# Editing a nanobody against a DUF2442 protein

The starting design is a 116-residue nanobody (VHH), modelled against a DUF2442 domain-containing protein from Eubacterium. Every structure and outcome here is a prediction, and no binding measurements are involved.

Target sequence: MAKIRDVEAKYGYRLLIELDSGNVIYLNLADKVETVRFYDLKDVKLFDEVETDGYSIYWDYKRIVISLSEIFEITSIRHKEEMENKQNAI

Starting design: QVQLQESGGGLVQAGGSLRLSCVASGRSVSDDIMVWFRQAPGKERKFVAAILGSDTEYAESVKGRFTISRDNAKNTVHLQMNSLKPEDTAVYYCHSYDEYTGQEYWGKGTQVTVSS

Numbering runs sequentially along each chain, without an antibody scheme. The binder's I33 in CDR1, framework F47, and A50 and E57 in CDR2 gather around F72 on a target helix. CDR2 also hydrogen-bonds to target A2, S21 and N23, while CDR3 reaches target Y26, T75, S76 and H79.

Each variant is made from, and compared with, the best design so far, called the template.

## Variant 1: V35I and D55S

Binder V35 in CDR1 grazes target S76. D55 in CDR2 rests against target A2 and L19 and hydrogen-bonds to S21 and N23. What follows from enlarging the valine and shortening the aspartate?

Result: The pair is computed to be unfavorable, and the template stays. No reliable pose emerges. Serine may be too short for aspartate's bonds, but the two edits cannot be separated.

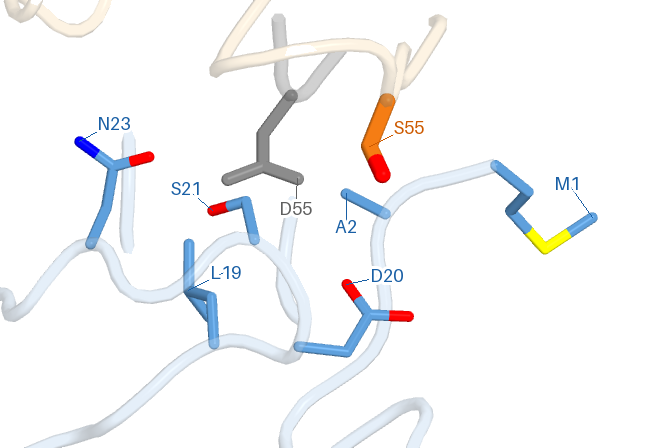
D55S near target A2, L19, S21 and N23, with the old side chain gray, the new one orange and target residues blue. Here and below, any dashes link polar atoms that lie close in one sampled model; the text goes by what most predictions agree on, which may be fewer bonds.

## Variant 2: D55L and G102D

Leucine replaces the aspartate that bonds to target S21 and N23. G102 in CDR3, which has no consistent target contact, becomes an acid. How does this combination fare?

Result: It is less likely to bind, by the model, and is dropped. Its placement is uncertain. Leucine's side chain cannot hydrogen-bond, a plausible cost, though G102D may contribute.

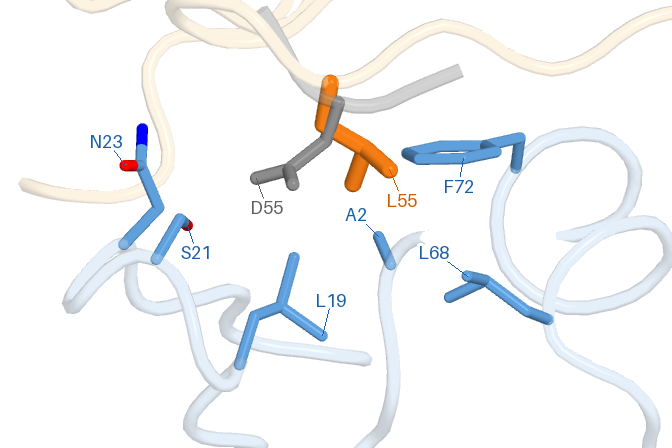
D55L with target A2, L19, S21 and N23.

## Variant 3: Y97M

Y97 in CDR3 lies against target T75 and H79. What happens when flexible methionine replaces its ring?

Result: The edit is computed to be unfavorable, so Y97 stays. With no dependable pose, the reason is tentative: a broad, rigid ring may support this part of the interface better than a thin chain.

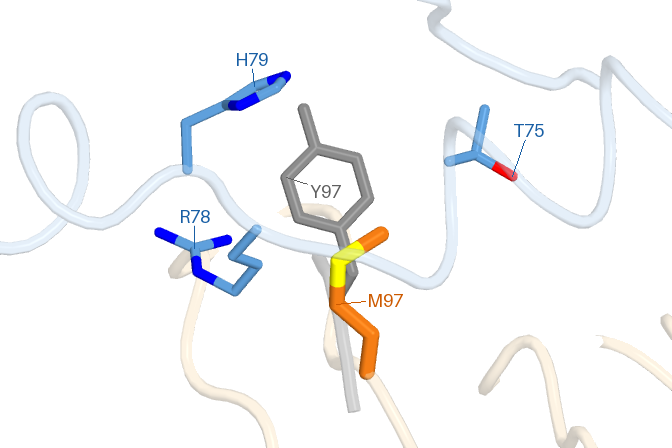
Y97M beside target T75, R78 and H79.

## Variant 4: G102E

Binder G102 has no side chain and no regular partner on the target. What does a long, negatively charged glutamate do here?

Result: This variant is more likely to bind, by the model, and becomes the template. E102 forms a salt bridge with target R14 and a hydrogen bond to target N28. These added polar contacts probably explain the gain.

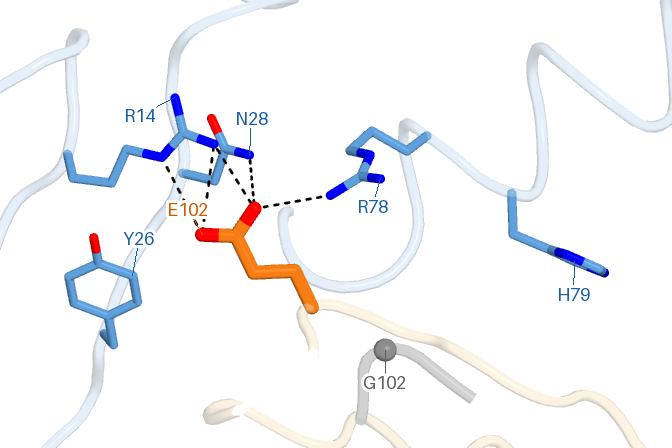
G102E with target R14, Y26 and N28.

## Variant 5: G53N

G53 in CDR2 only brushes target N23. How does asparagine, with its polar amide, compare?

Result: The change is computed to be unfavorable and is set aside. N53 touches and hydrogen-bonds to target N23, but binder E99 loses contact with target I25. The new bond may not repay that loss, or the loop may need glycine's flexibility.

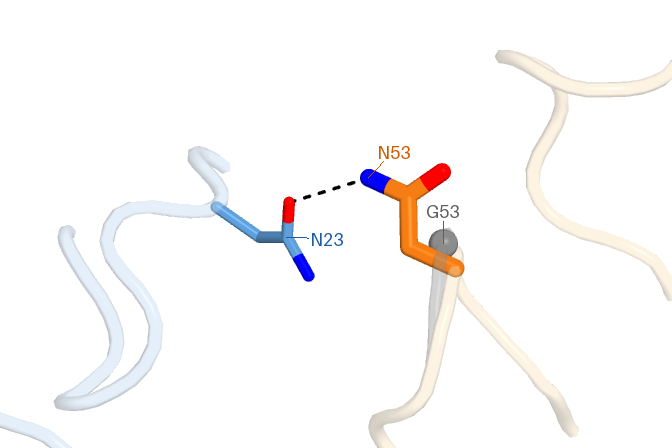
G53N next to target N23.

## Variant 6: E102D

Binder E102 pairs with target R14 and bonds to target N28. What if the same charge sits on a chain one carbon shorter?

Result: By the model, binding is less likely, and E102 remains. D102 forms a salt bridge with target R78 instead. Length appears to decide which partner the acid reaches, and salt bridges need not be equally useful.

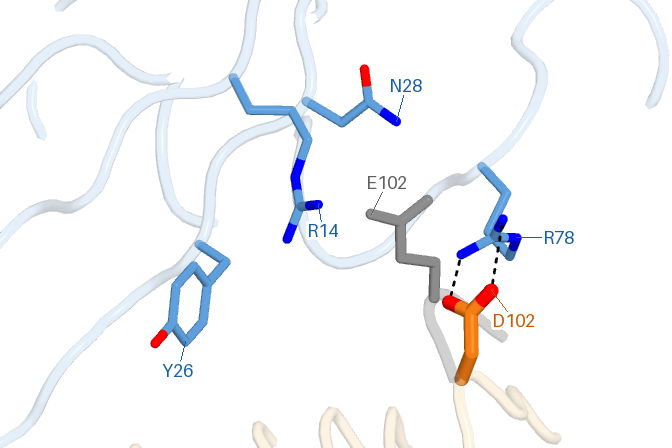
E102D among target R14, N28 and R78.

## Variant 7: E99Q and E104H

In CDR3, E99 touches target I25 and hydrogen-bonds to the backbone of target Y26, while E104 rests on target H79. What comes of replacing both acids?

Result: Together the edits are computed to be favorable, and both enter the template. Q99 keeps the old contacts and adds a bond to the backbone of target V24, and H104 lies against target S76. Glutamine can both donate and accept hydrogen bonds, which may suit this strand, but neither edit can be credited alone.

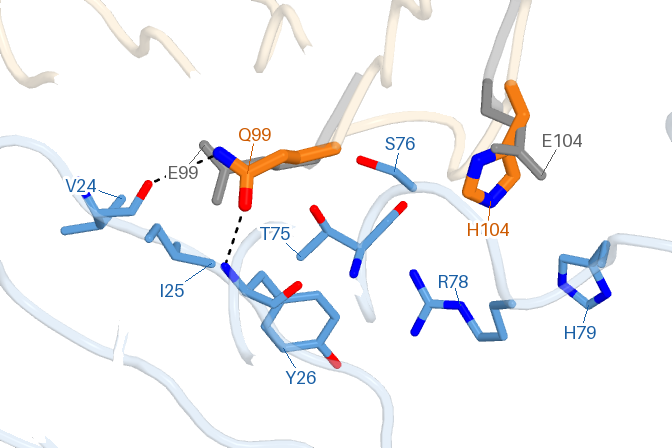
E99Q and E104H with target V24, I25, Y26, S76 and H79.

## Variant 8: Q99L

Binder Q99 bonds to the backbone of target V24 and Y26 and touches the hydrophobic I25 between them. How does leucine suit this spot?

Result: The variant is much less likely to bind, by the model, so Q99 is kept. No trustworthy pose is found. Losing the amide's bonds to the strand is the likely cause.

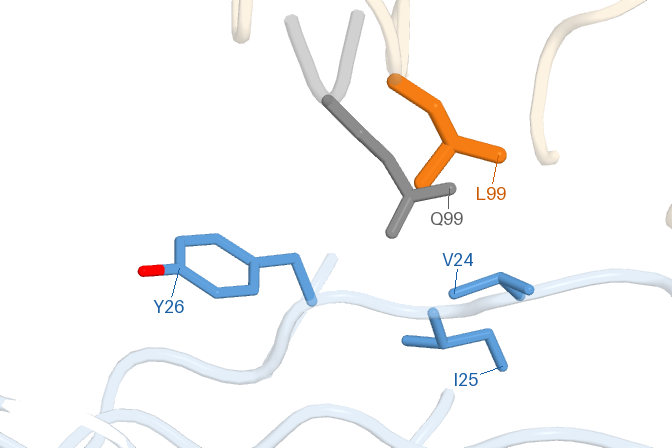
Q99L beside target V24, I25 and Y26.

## Variant 9: D55V and H104E

Binder D55, bonded to target S21 and N23, becomes valine. Binder H104, against target S76, returns to glutamate. What is the joint effect?

Result: It is computed to be unfavorable, and neither edit is kept. V55 still touches target A2 and L19 but makes no hydrogen bonds, and E104 only skims target S76 to R78. Binder L52 and T56 lose their backbone bonds to target N23 and A2. New bonds from binder E57 and E102 apparently do not compensate, although either edit could be responsible.

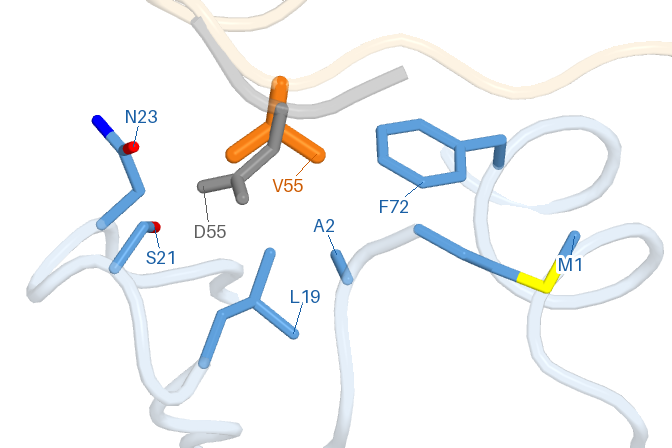
D55V near target A2, L19, S21 and N23.

## Variant 10: A50V

A50 in CDR2 sets its methyl group against target F72. What does a larger hydrophobic side chain do?

Result: Valine makes binding less likely, by the model, and alanine stays. V50 touches target F72, as binder L52 now does, but binder F47 loses target S69 and F72, and binder I33 loses target I25. The extra bulk seems to displace its neighbors.

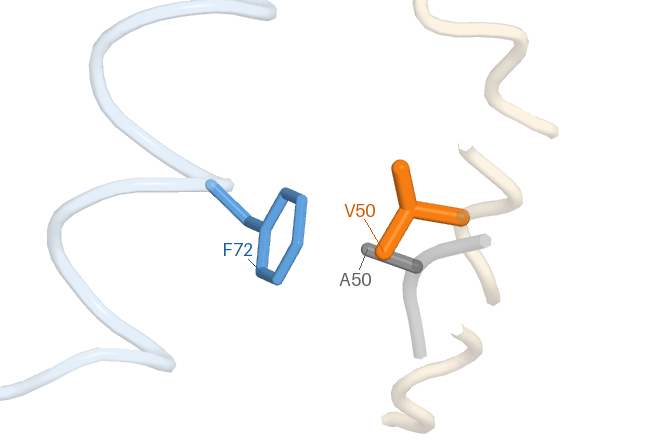
A50V against target F72.

## Variant 11: E57Y and E102D

Binder E57 lies on target L68, S69 and F72, and binder E102 pairs with target R14. How do an aromatic ring and a shorter acid perform together?

Result: The combination is computed to be unfavorable and is discarded. Y57 touches target A2, L68 and F72, D102 switches to target R78, and binder T56 loses its backbone bond to target A2. Since E102D is unfavorable alone, tyrosine's own effect is unclear.

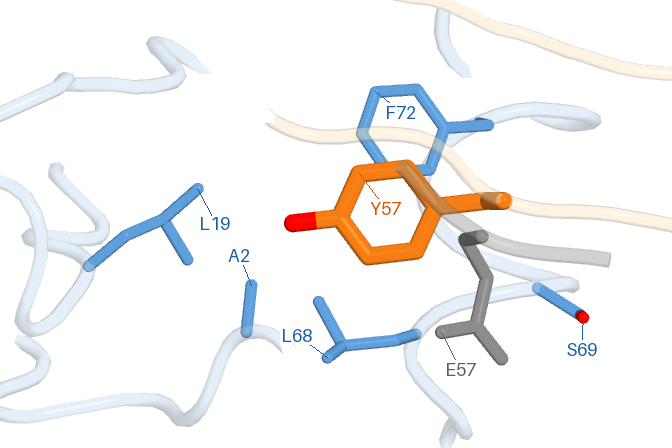
E57Y with target A2, L68, S69 and F72.

## Variant 12: Y97W

In the current template, Y97 rests on target T75. Does the larger ring system of tryptophan change anything?

Result: The variant is about as likely to bind, by the model, and the template keeps tyrosine. W97 reaches target I25, L27, F72 and T75, and binder E102 and W106 gain contacts, while binder I33 loses target T75. The position seems to tolerate another aromatic residue, but the wider contact brings no clear benefit.

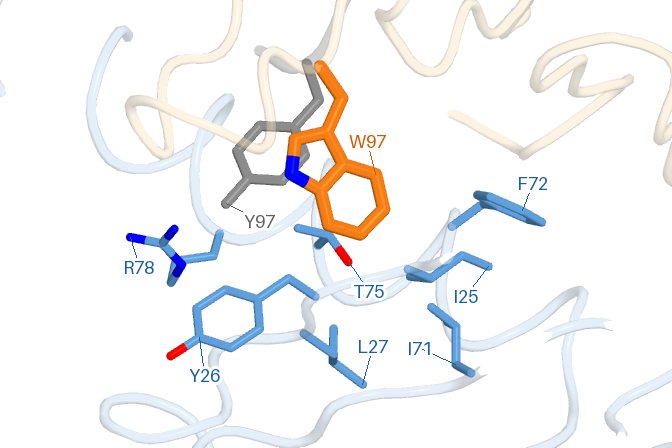
Y97W among target I25, L27, F72 and T75.

## Variant 13: E57K and Y97L

Binder E57, against target L68, S69 and F72, has its charge reversed. Binder Y97, against target T75, becomes leucine. Where does this leave the design?

Result: The pair is computed to be strongly unfavorable and is not carried forward. K57 keeps target S69 and F72 but loses L68, and L97 still touches target T75. Binder I33 and F47 lose target T75 and S69, respectively. A positive charge near hydrophobic residues, the missing ring, or both may be at fault.

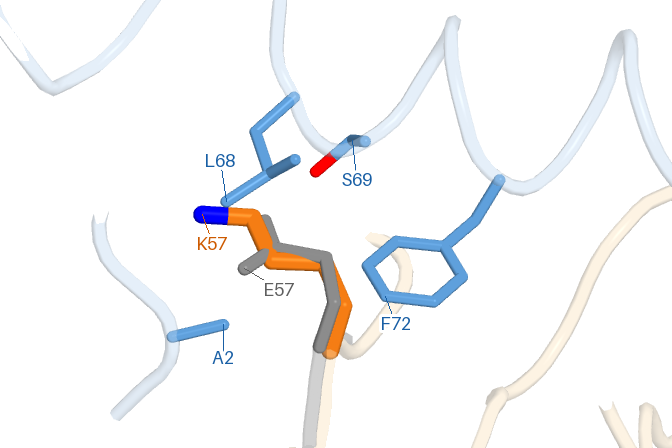
E57K near target L68, S69 and F72.

## Variant 14: D55E

Binder D55 touches target A2 and L19 and bonds to target S21 and N23. What does one extra carbon do when the charge is unchanged?

Result: By the model, binding becomes far less likely, so D55 remains. E55 still touches target A2 and L19 and bonds to the side chain and backbone of S21, but no longer to N23. Aspartate's exact reach appears to matter for holding both partners.

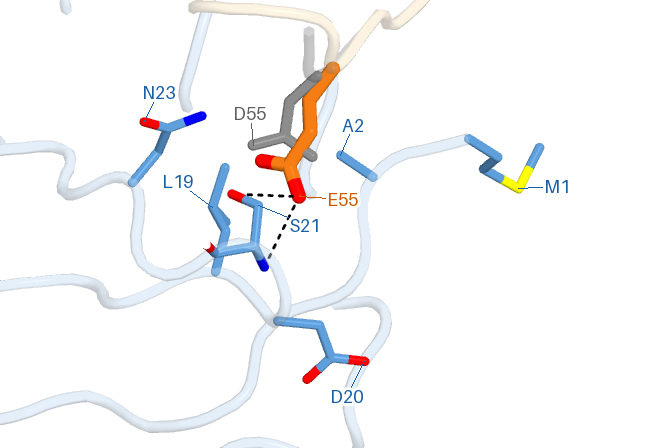
D55E with target A2, L19, S21 and N23.

## Variant 15: I33N

I33 in CDR1 sits against target I25, F72 and T75. How does a polar residue of similar size fare?

Result: Asparagine is computed to be very unfavorable, and isoleucine stays. N33 touches target F72 and bonds to its backbone and to T75, but leaves I25. Binder T56 also loses its backbone bond to target A2. The new bonds probably cannot offset taking an amide out of water and giving up hydrophobic packing.

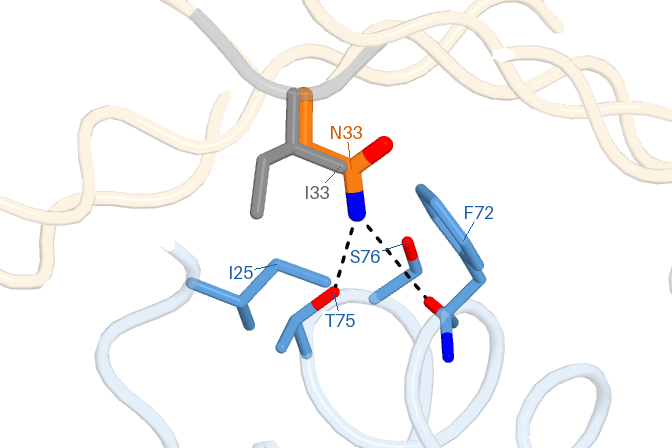
I33N beside target I25, F72 and T75.

## Variant 16: L52P

L52 in CDR2 touches target N23 and I25, and its backbone hydrogen-bonds to that asparagine. What is the effect of a rigid proline?

Result: The variant is far less likely to bind, by the model, and is dropped. It has no well-defined pose. Proline lacks a backbone NH and restricts backbone shape, so it may break the bond or distort CDR2.

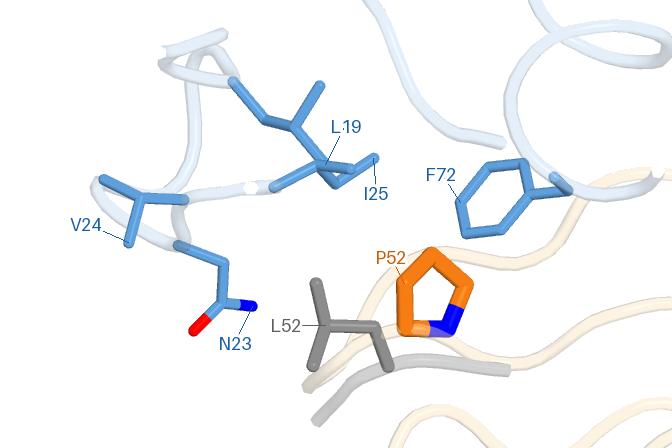
L52P laid onto the earlier design's pose, with target N23, I25 and F72.

## Variant 17: E57V

Binder E57 lies across target L68, S69 and F72. What happens with a short, branched, uncharged valine?

Result: The edit is computed to be strongly favorable and joins the template. V57 touches the same residues. Binder L52 gains target F72 and binder H104 bonds to the backbone of target S76, while binder Q99 loses contact with target I25. A compact nonpolar group probably covers this largely hydrophobic patch without the cost of burying a charge.

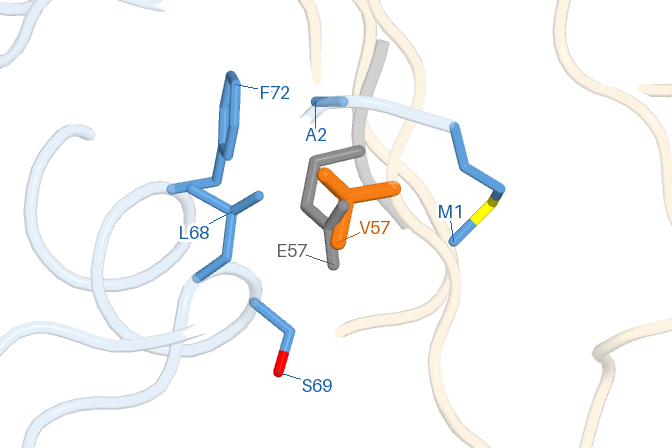
E57V with target L68, S69 and F72.

## The final design

The best design overall carries E57V, E99Q, G102E and E104H. By the model, it is far more likely to bind than the starting design, and its interface is predicted with confidence.

Final sequence: QVQLQESGGGLVQAGGSLRLSCVASGRSVSDDIMVWFRQAPGKERKFVAAILGSDTVYAESVKGRFTISRDNAKNTVHLQMNSLKPEDTAVYYCHSYDQYTEQHYWGKGTQVTVSS

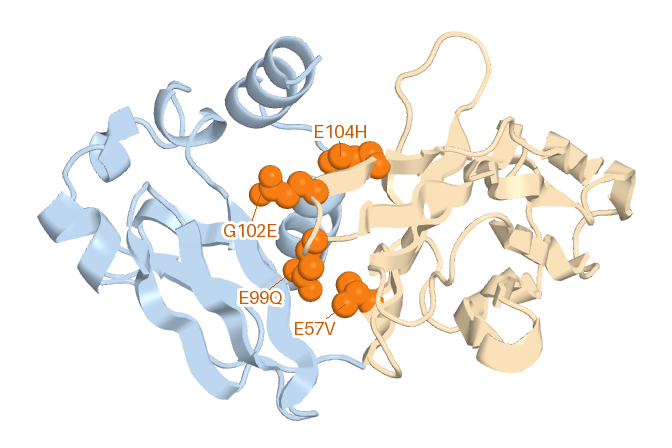
The whole final complex, with the target pale blue, the binder pale orange and side chains that differ from the start as orange spheres.

## What this target wants from a binder

The predictions favor closely fitted hydrophobic residues around target F72: isoleucine at binder position 33, a small alanine at 50 and valine at 57, alongside framework F47. At binder position 97, tyrosine and tryptophan serve about equally.

They also favor precise polar contacts. Binder D55 spans target S21 and N23, the backbones of binder L52 and T56 hold target N23 and A2, and binder Q99 bonds along the target strand at V24 and Y26. Q99 is favored over glutamate as part of a pair with H104. At binder position 102, glutamate is preferred to glycine or aspartate, but its role is uncertain: in the final complex it lacks the bridge to target R14 and lies near the like-charged target E82.

On the binder, the predictions argue against a polar amide at 33, extra bulk at 50, proline at 52, asparagine at 53, replacing aspartate at 55, methionine at 97 and leucine at 99. An added contact is no guarantee of a predicted gain, especially when neighboring residues lose theirs.